# Design review: a nanobody against a bacterial HTH cro/C1-type domain-containing protein

Target sequence: MEKKRLHPVHPGEVLLEEFLKPMGFSQNRVAFNIGVPPRRINESVFQKRRITADTALRLARFFGTSPEFWLGLQAQYDLDVTSDELGERLEREVKEYTKIV

Starting nanobody: QVQLVESGGGLVQAGGSLRLSCAASGSTFSNFNAGWYRQAPGKQRELVAAILPNGVTNYADSVKGRFTISRGNAKNTVYLQMNSLSVEDTAVYYCAAMDVEGLSVYSRESLKNYWGQGTQVTVSS

Predicted structure:
């Protein structure tokens, strides 16, 4: 798809815009309810921190999503950012592996 | 594929009470983040109350202590009990829900948000 025309969507943006804001939950309240330091939620929302499996499991339990929802968003974000940063470099730097006996 | 139908709106005198209902129809669902929102003439839509599948609730400051969001015994109904109503509560009230059951798709577009058509609540003095 044409990813270069859209900014990559960080899972923290999804957390803020699709969960916290519509339901009126503060970052501190979510952190308290899922048993993590408030900084973990804050840094995720400001896109400074990856969502780990630990955080994904906790968010899933609290909001009723699957853990895979959060991890999948993170994986797609990582691919989008890295693809944008690499541009043509991936094709130039990585040659097809040829099996050598 | 899921439709939300609000009911229970109408005209009520200040100080009175009203109970809104929101019923989901269509596909079976078991796990929704749900909420009530309202929009008064000339104002932006605002959150009134939200309820998570685990029963955790949140309320706008303007309605705390007067309104109560709850789920019915069947998982397909959400209620808003509104007590001590004032003219400032006059608005169209919308039920909204986000289906979070079994999400396995890894994109923001996979989130399904459903909205009712709204029910008018009018509080007269």
């Amino acid at each position: 798809m044409e990813k270069k025309r859209l900014h990559p969507v960080h899972p923290g943006e999804v957390l803020l815009e699709e969960f916290l804001k519509p339901m009126g939950f503060s970052q501190n309240r979510v952190a308290f309810n899922i048993g993590v330091p408030p900084r973990r939620i804050n840094e995720s929302v400001f896109q400074k921190r990856r969502i780990t499996a630990d955080t994904a499991l906790r968010l899933a339990r609290f909001f009723g999503t699957s853990p895979e929802f959060w991890l999948g968003l993170q994986a797609q974000y990582d691919l989008d950012v890295t693809s944008d940063e690499l541009g043509e470099r991936l094709e130039r730097e990585v040659k097809e592996y040829t099996k050598i006996v | 594929q899921v439709q939300l139908v609000e009911s229970g709106g109408g005209l009520v005198q200040a100080g009175g009470s009203l109970r809104l209902s929101c019923a989901a129809s269509g596909s079976t669902f078991s796990n929704f983040n749900a909420g009530w929102y309202r929009q008064a003439p000339g104002k932006q839509r605002e959150l009134v109350a939200a309820i998570l599948p685990n029963g955790v609730t949140n309320y706008a400051d303007s309605v705390k202590g007067r309104f109560t969001i709850s789920r019915g015994n069947a998982k397909n109904t959400v209620y808003l009990q509104m007590n001590s109503l004032s003219v400032e509560d006059t608005a169209v009230y919308y039920c909204a829900a986000m289906d979070v059951e079994g999400l396995s798709v890894y994109s923001r577009e996979s989130l399904k948000n459903y909205w009712g058509q709204g029910t008018q609540v009018t509080v007269s003095s």

The site on the target was mostly helical, with hydrophobic F19, M23, F25, F62, F63 and F69 beside acidic E13 and E18. The nanobody's CDR2 lay against target F25, R29 and F62, its framework met target P22 and M23, and CDR3 covered target E18, F19 and F69.

All structures and effects on binding were computed predictions, not measurements. Each variant was made from the baseline, the best design so far, and its mutations were carried forward only if it ranked higher.

## 1. Y106R

Binder Y106 in CDR3 rested against target E68 and G72. When Y106R was introduced, the predicted complex was about as tight as before. Arginine found no steady partner, and binder R108 lost its salt bridges to target E13 and E18, suggesting that these contacts were dispensable.

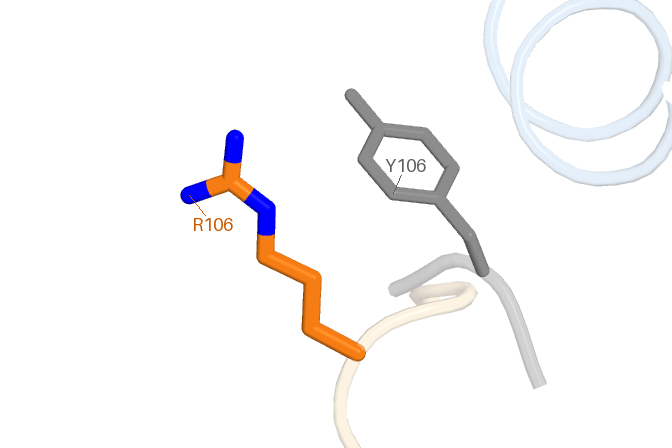
Y106R is shown with the old binder laid onto the new pose, in the close-up colours of gray for old side chains, orange for new and blue for any target residues. Dashes in these pictures mark polar contacts in a single prediction; the text follows the consensus of the predictions, so the two can differ.

## 2. N113S

Binder N113 in CDR3 only grazed target E18. With N113S, the modelled interaction was essentially undisturbed. Serine made no lasting contact, but there had been little to lose.

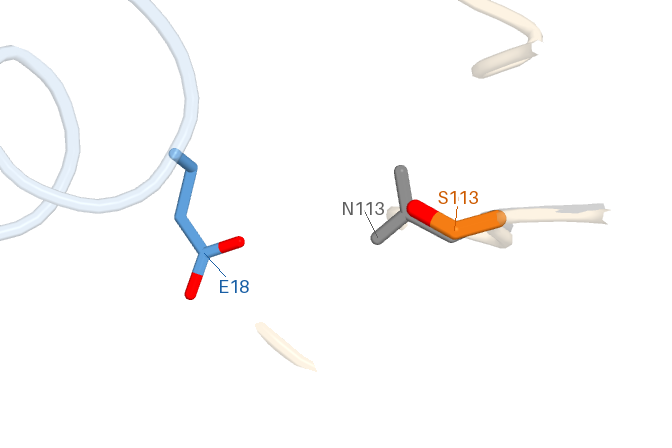
N113S is shown beside target E18.

## 3. Y106F

Y106F removed the hydroxyl from the binder ring lying on target E68 and G72. No net effect on binding was predicted. Phenylalanine met target G72 and L73, so the hydroxyl appeared unnecessary.

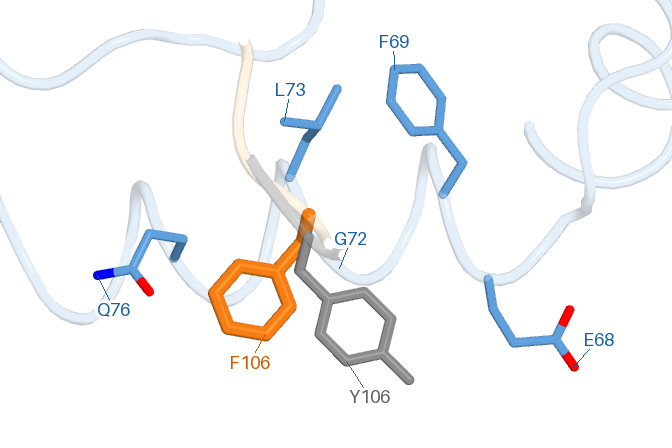
Y106F is shown with target E68, G72 and L73.

## 4. L103S/S107T

In CDR3, binder L103 brushed target S66, and binder S107 brushed target F69 and L73. Following L103S/S107T, predicted binding was enhanced, and this variant became the baseline. S103 had no steady contact and T107 kept the same light ones, leaving the gain unexplained and neither mutation's share known.

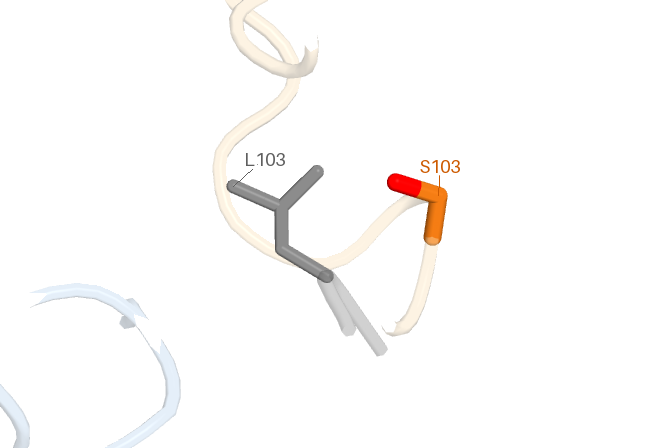
L103S is shown with the old binder laid onto the new pose.

## 5. N54Y/N58Q

In CDR2, binder N54 hydrogen-bonded to the target's F62 backbone. Binder N58 bonded to target R29 and the M23 and G24 backbones, and lay against F25 and R29. When N54Y/N58Q was introduced, the predicted complex was weaker.

Y54 traded its bond for contact with target R61, while Q58 kept the bonds to target G24 and R29 but lost that to M23. Asparagine's short amide probably suited these backbone groups, although either mutation could have caused the loss.

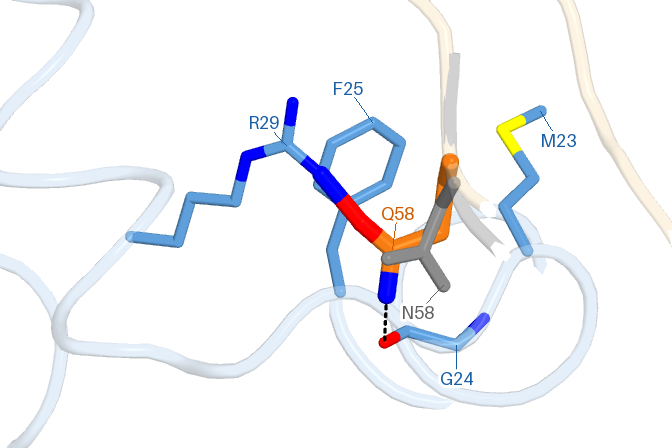
N58Q is shown with target M23, G24, F25 and R29.

## 6. T107I

Binder T107 lightly touched target F69 and L73. Due to T107I, the modelled interaction was undermined. Isoleucine made the same marginal contacts, so the cause was unclear; a larger side chain without a hydroxyl may have suited the loop less well.

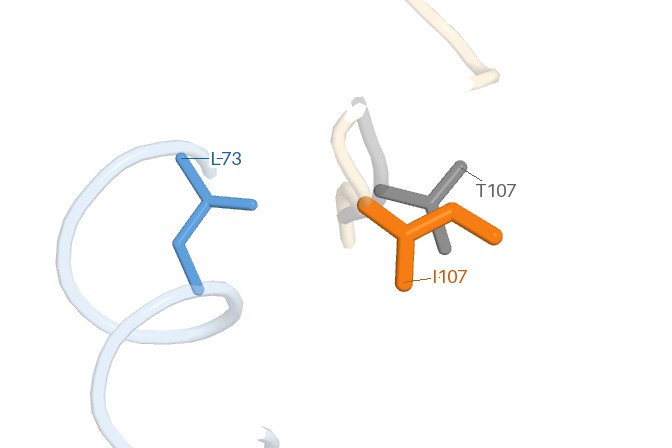
T107I is shown beside target L73.

## 7. V100F/L111Y

Binder V100 sat against target F19, G64 and T65, and binder L111 against target E18, F19 and F69. V100F/L111Y made both CDR3 positions aromatic. What followed was a predicted impairment of binding.

F100 reached target F19, T65 and F69, while Y111 hydrogen-bonded to target E18 and kept F69 but left F19. Two added rings may have crowded this patch.

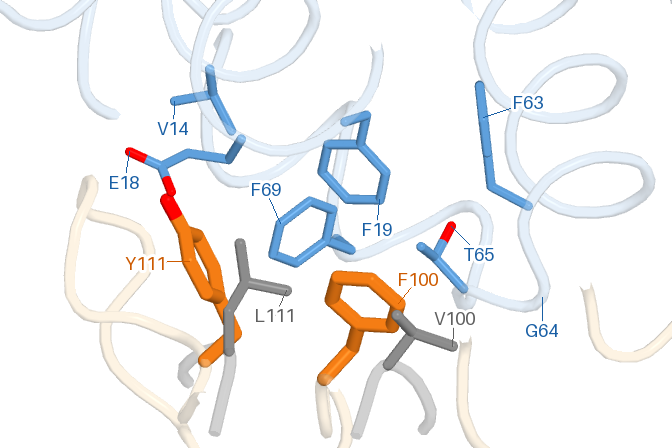
V100F/L111Y is shown with target E18, F19, T65 and F69.

## 8. N33I/R108P

Binder N33 in CDR1 touched target M23 and hydrogen-bonded to the F63 backbone. Binder R108 in CDR3 formed salt bridges with target E13 and E18 and touched V14. Following N33I/R108P, predicted binding was about the same.

I33 contacted target F19, M23 and F63, and P108 met target V9, V14 and L73. Hydrophobic contact may have offset the lost polar bonds.

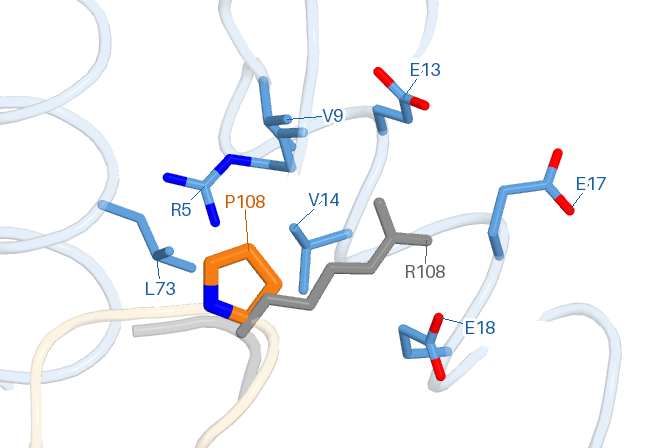
R108P is shown with target V9, E13, V14, E18 and L73.

## 9. T107E/L111M

Binder T107 skimmed target F69 and L73, while binder L111 pressed against target E18, F19 and F69. When T107E/L111M was introduced, the modelled complex was weaker. E107 held no steady contact, and M111 kept target F19 and F69 but lost E18. Either a negative charge near an acidic surface or methionine's flexibility could have been responsible.

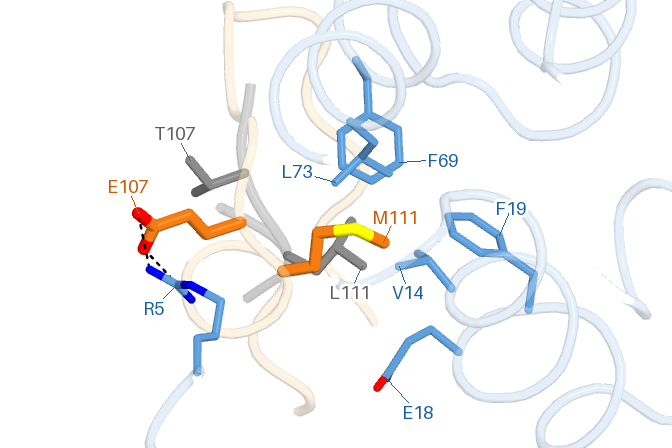
T107E/L111M is shown with target E18, F19, F69 and L73.

## 10. G102P

Binder G102 in CDR3 had no stable contact with the target. Due to G102P, the predicted interaction was reinforced, and the mutation joined the baseline.

Proline made no steady contact either. However, binder V100 moved from target F19 and G64 to F69, binder Y106 also gained target F69, and binder P53 met target F63. Proline restricts the backbone, so it may have held CDR3 in a favorable shape.

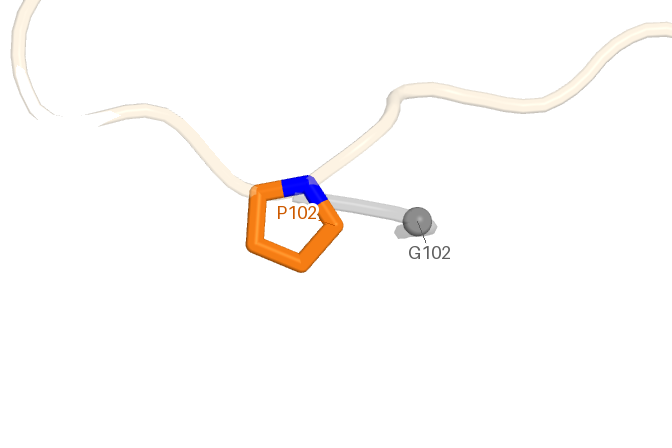
G102P is shown with the old binder laid onto the new pose.

## 11. L111D

L111D put a carboxylate where the binder's leucine lay against target E18, F19 and F69. A large impairment of binding was predicted.

Aspartate lost those contacts and the pose shifted. Binder M98 left target F19, and binder N33 and P53 left target F63, although binder E101 gained hydrogen bonds to target S66. The charge was probably costly to bury against phenylalanines and repelled by target E18.

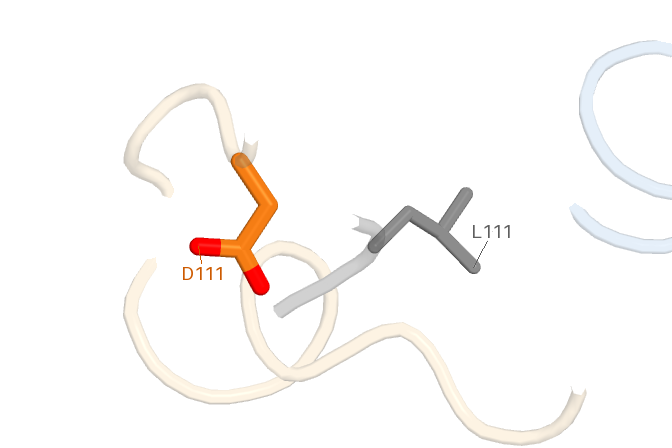
L111D is shown with the old binder laid onto the new pose.

## 12. D99T/L111I

Binder D99 in CDR3 had no steady target partner, while binder L111 contacted target E18, F19 and F69. Following D99T/L111I, predicted binding was enhanced, and both mutations entered the baseline.

T99 stayed off the target, I111 kept target E18 and F69, and binder N58 gained packing against target R29. Isoleucine's shape or the removal of a negative charge may have helped; neither was tested alone.

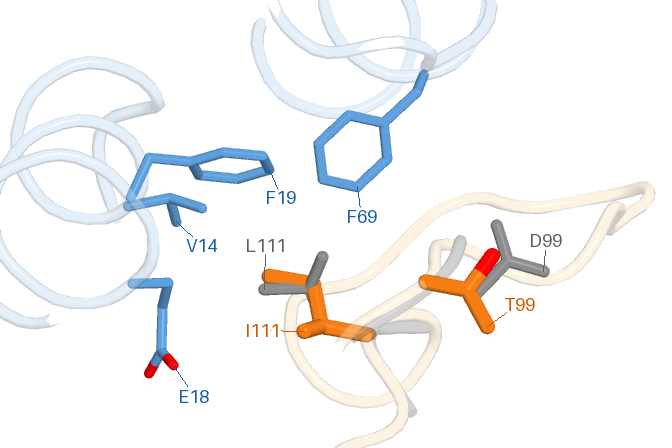
D99T/L111I is shown with target V14, E18, F19 and F69.

## 13. A34V/V105I

Binder A34 in CDR1 made no lasting target contact, and binder V105 in CDR3 grazed target Q76. When A34V/V105I was introduced, the predicted complex was about as tight. Neither new residue engaged the target, which probably explained the tolerance.

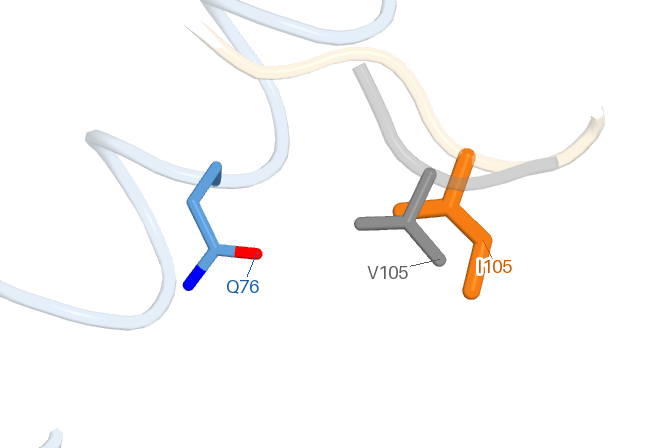
V105I is shown beside target Q76.

## 14. T57D

Binder T57 in CDR2 hydrogen-bonded to target R29 through its own backbone. T57D left the modelled interaction largely undisturbed. The bond persisted, though binder N58 stopped packing against target R29. Aspartate formed no salt bridge, so its charge apparently added little.

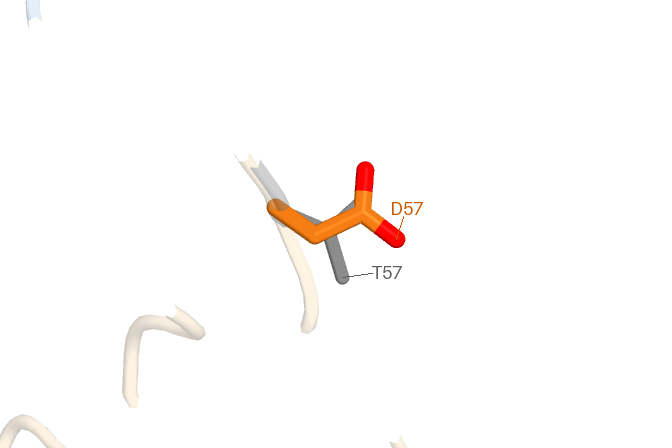
T57D is shown in close-up.

## 15. T57W

T57W placed a bulky ring at the same binder position, whose backbone bonded to target R29. No net effect on predicted binding followed. The bond again survived, suggesting that the main chain mattered more here than the side chain.

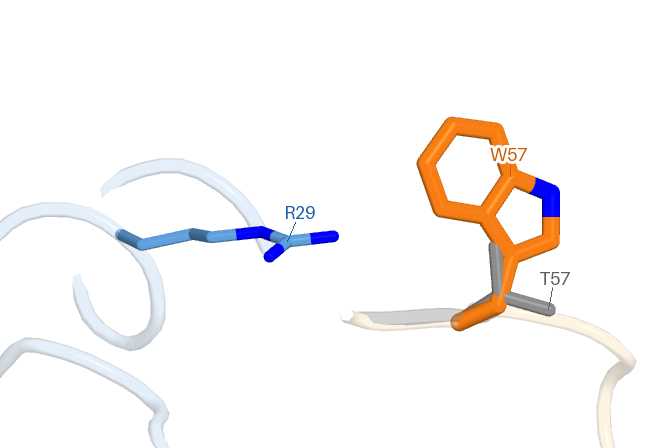
T57W is shown beside target R29.

## 16. V105T

Binder V105 made only glancing contact with target Q76. Following V105T, computed binding was essentially unaltered. Threonine kept that contact, while binder N58 lost its packing against target R29. Position 105 seemed too peripheral for a modest polarity change to matter.

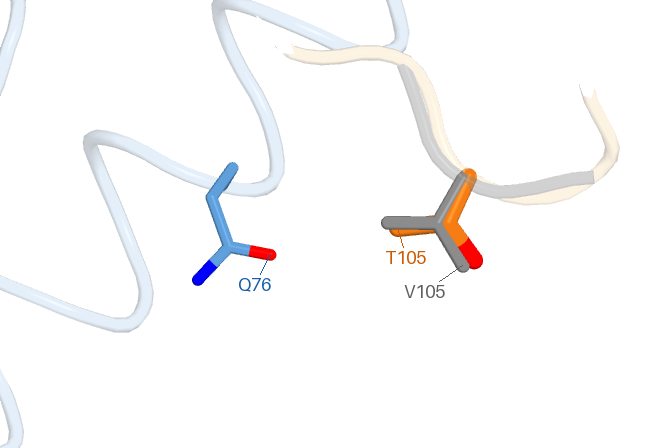
V105T is shown beside target Q76.

## 17. M98G/S110W

In CDR3, binder M98 lay against target F19, and binder S110 brushed target F69. When M98G/S110W was introduced, the predicted complex was much weaker.

W110 spread over target V9, V14, F69 and L73, but G98 lost target F19. Binder N33 lost its bond to target F63, and binder Y106 left target E68 and F69. A cavity or looser backbone at 98, or displacement by tryptophan, could have outweighed the new contacts.

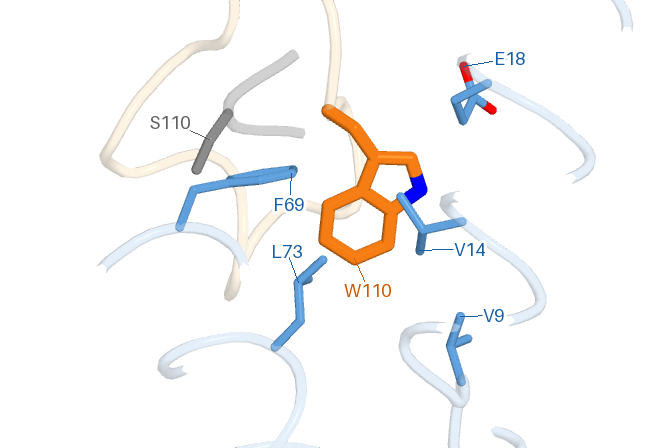
S110W is shown with target V9, V14, F69 and L73.

## 18. M98K/T107M

Binder M98 contacted target F19, and binder T107 just reached target F69 and L73. Due to M98K/T107M, the modelled interaction was severely undermined.

K98 formed a salt bridge with target E18 and touched F19 and M23, while M107 met target F69, G72, L73 and Q76. Binder Y106 again left target E68 and F69. Burying lysine's charge, or displacing the tyrosine with methionine, may have cost more than these contacts returned.

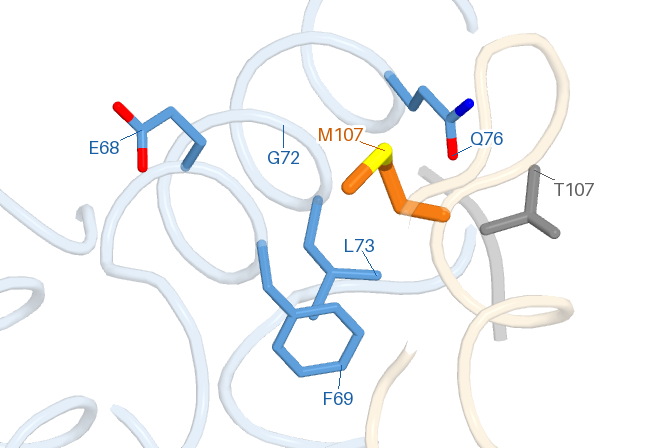
T107M is shown with target F69, G72, L73 and Q76.

## 19. N33S/T107S

Binder N33 touched target M23 and bonded to the F63 backbone, while binder T107 grazed target F69 and L73. N33S/T107S shrank both side chains, with no net effect on predicted binding. S33 kept target M23 without the bond, S107 kept its light contacts, and binder L52 gained target M23. The bond appeared dispensable, as in variant 8.

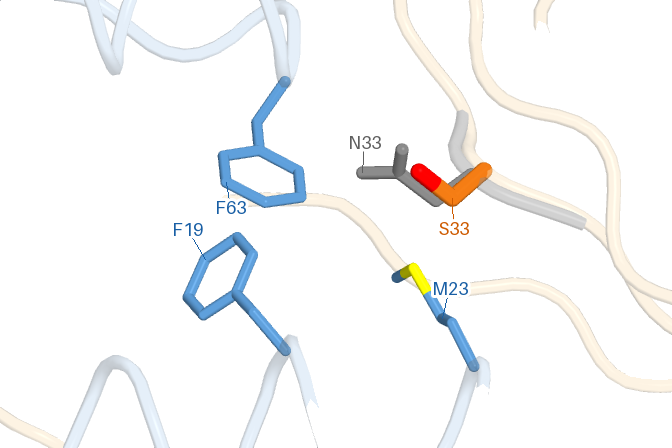
N33S is shown with target F19, M23 and F63.

## The resulting design

Variant 12 was the best overall. It carried D99T/G102P/L103S/S107T/L111I, all in CDR3, and its predicted binding was far better than that of the start.

Final nanobody: QVQLVESGGGLVQAGGSLRLSCAASGSTFSNFNAGWYRQAPGKQRELVAAILPNGVTNYADSVKGRFTISRGNAKNTVYLQMNSLSVEDTAVYYCAAMTVEPSSVYTRESIKNYWGQGTQVTVSS

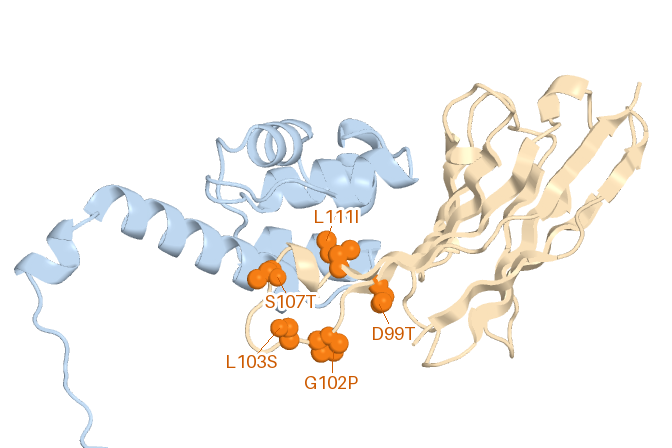
The final complex is shown with the target pale blue, the binder pale orange and side chains that differ from the start as orange spheres.

## What the predictions favored

CDR2 carried one side of the modelled interface, with hydrophobic L52 and V56 against target F25 and F62, and the short amides of binder N54 and N58 bonded to the target backbone. Binder Y37, L47 and A50 covered target P22 and M23. Of these binder residues, only the asparagines were varied, and replacing them together was unfavorable.

Around target F19 and F69, the predictions favored moderately sized aliphatic side chains: binder M98, V100 and isoleucine or leucine at 111. They also favored proline at binder position 102 and a small serine or threonine at 107. Binder positions 33, 34, 57, 105, 106, 108 and 113 tolerated the mutations tried.

The clearest thing to avoid was aspartate at binder position 111, and isoleucine at 107 was also unfavorable alone. Paired mutations argued, less directly, against glycine or lysine at 98, long side chains at 107, and aromatic bulk at 100, 110 or 111, even where these added contacts.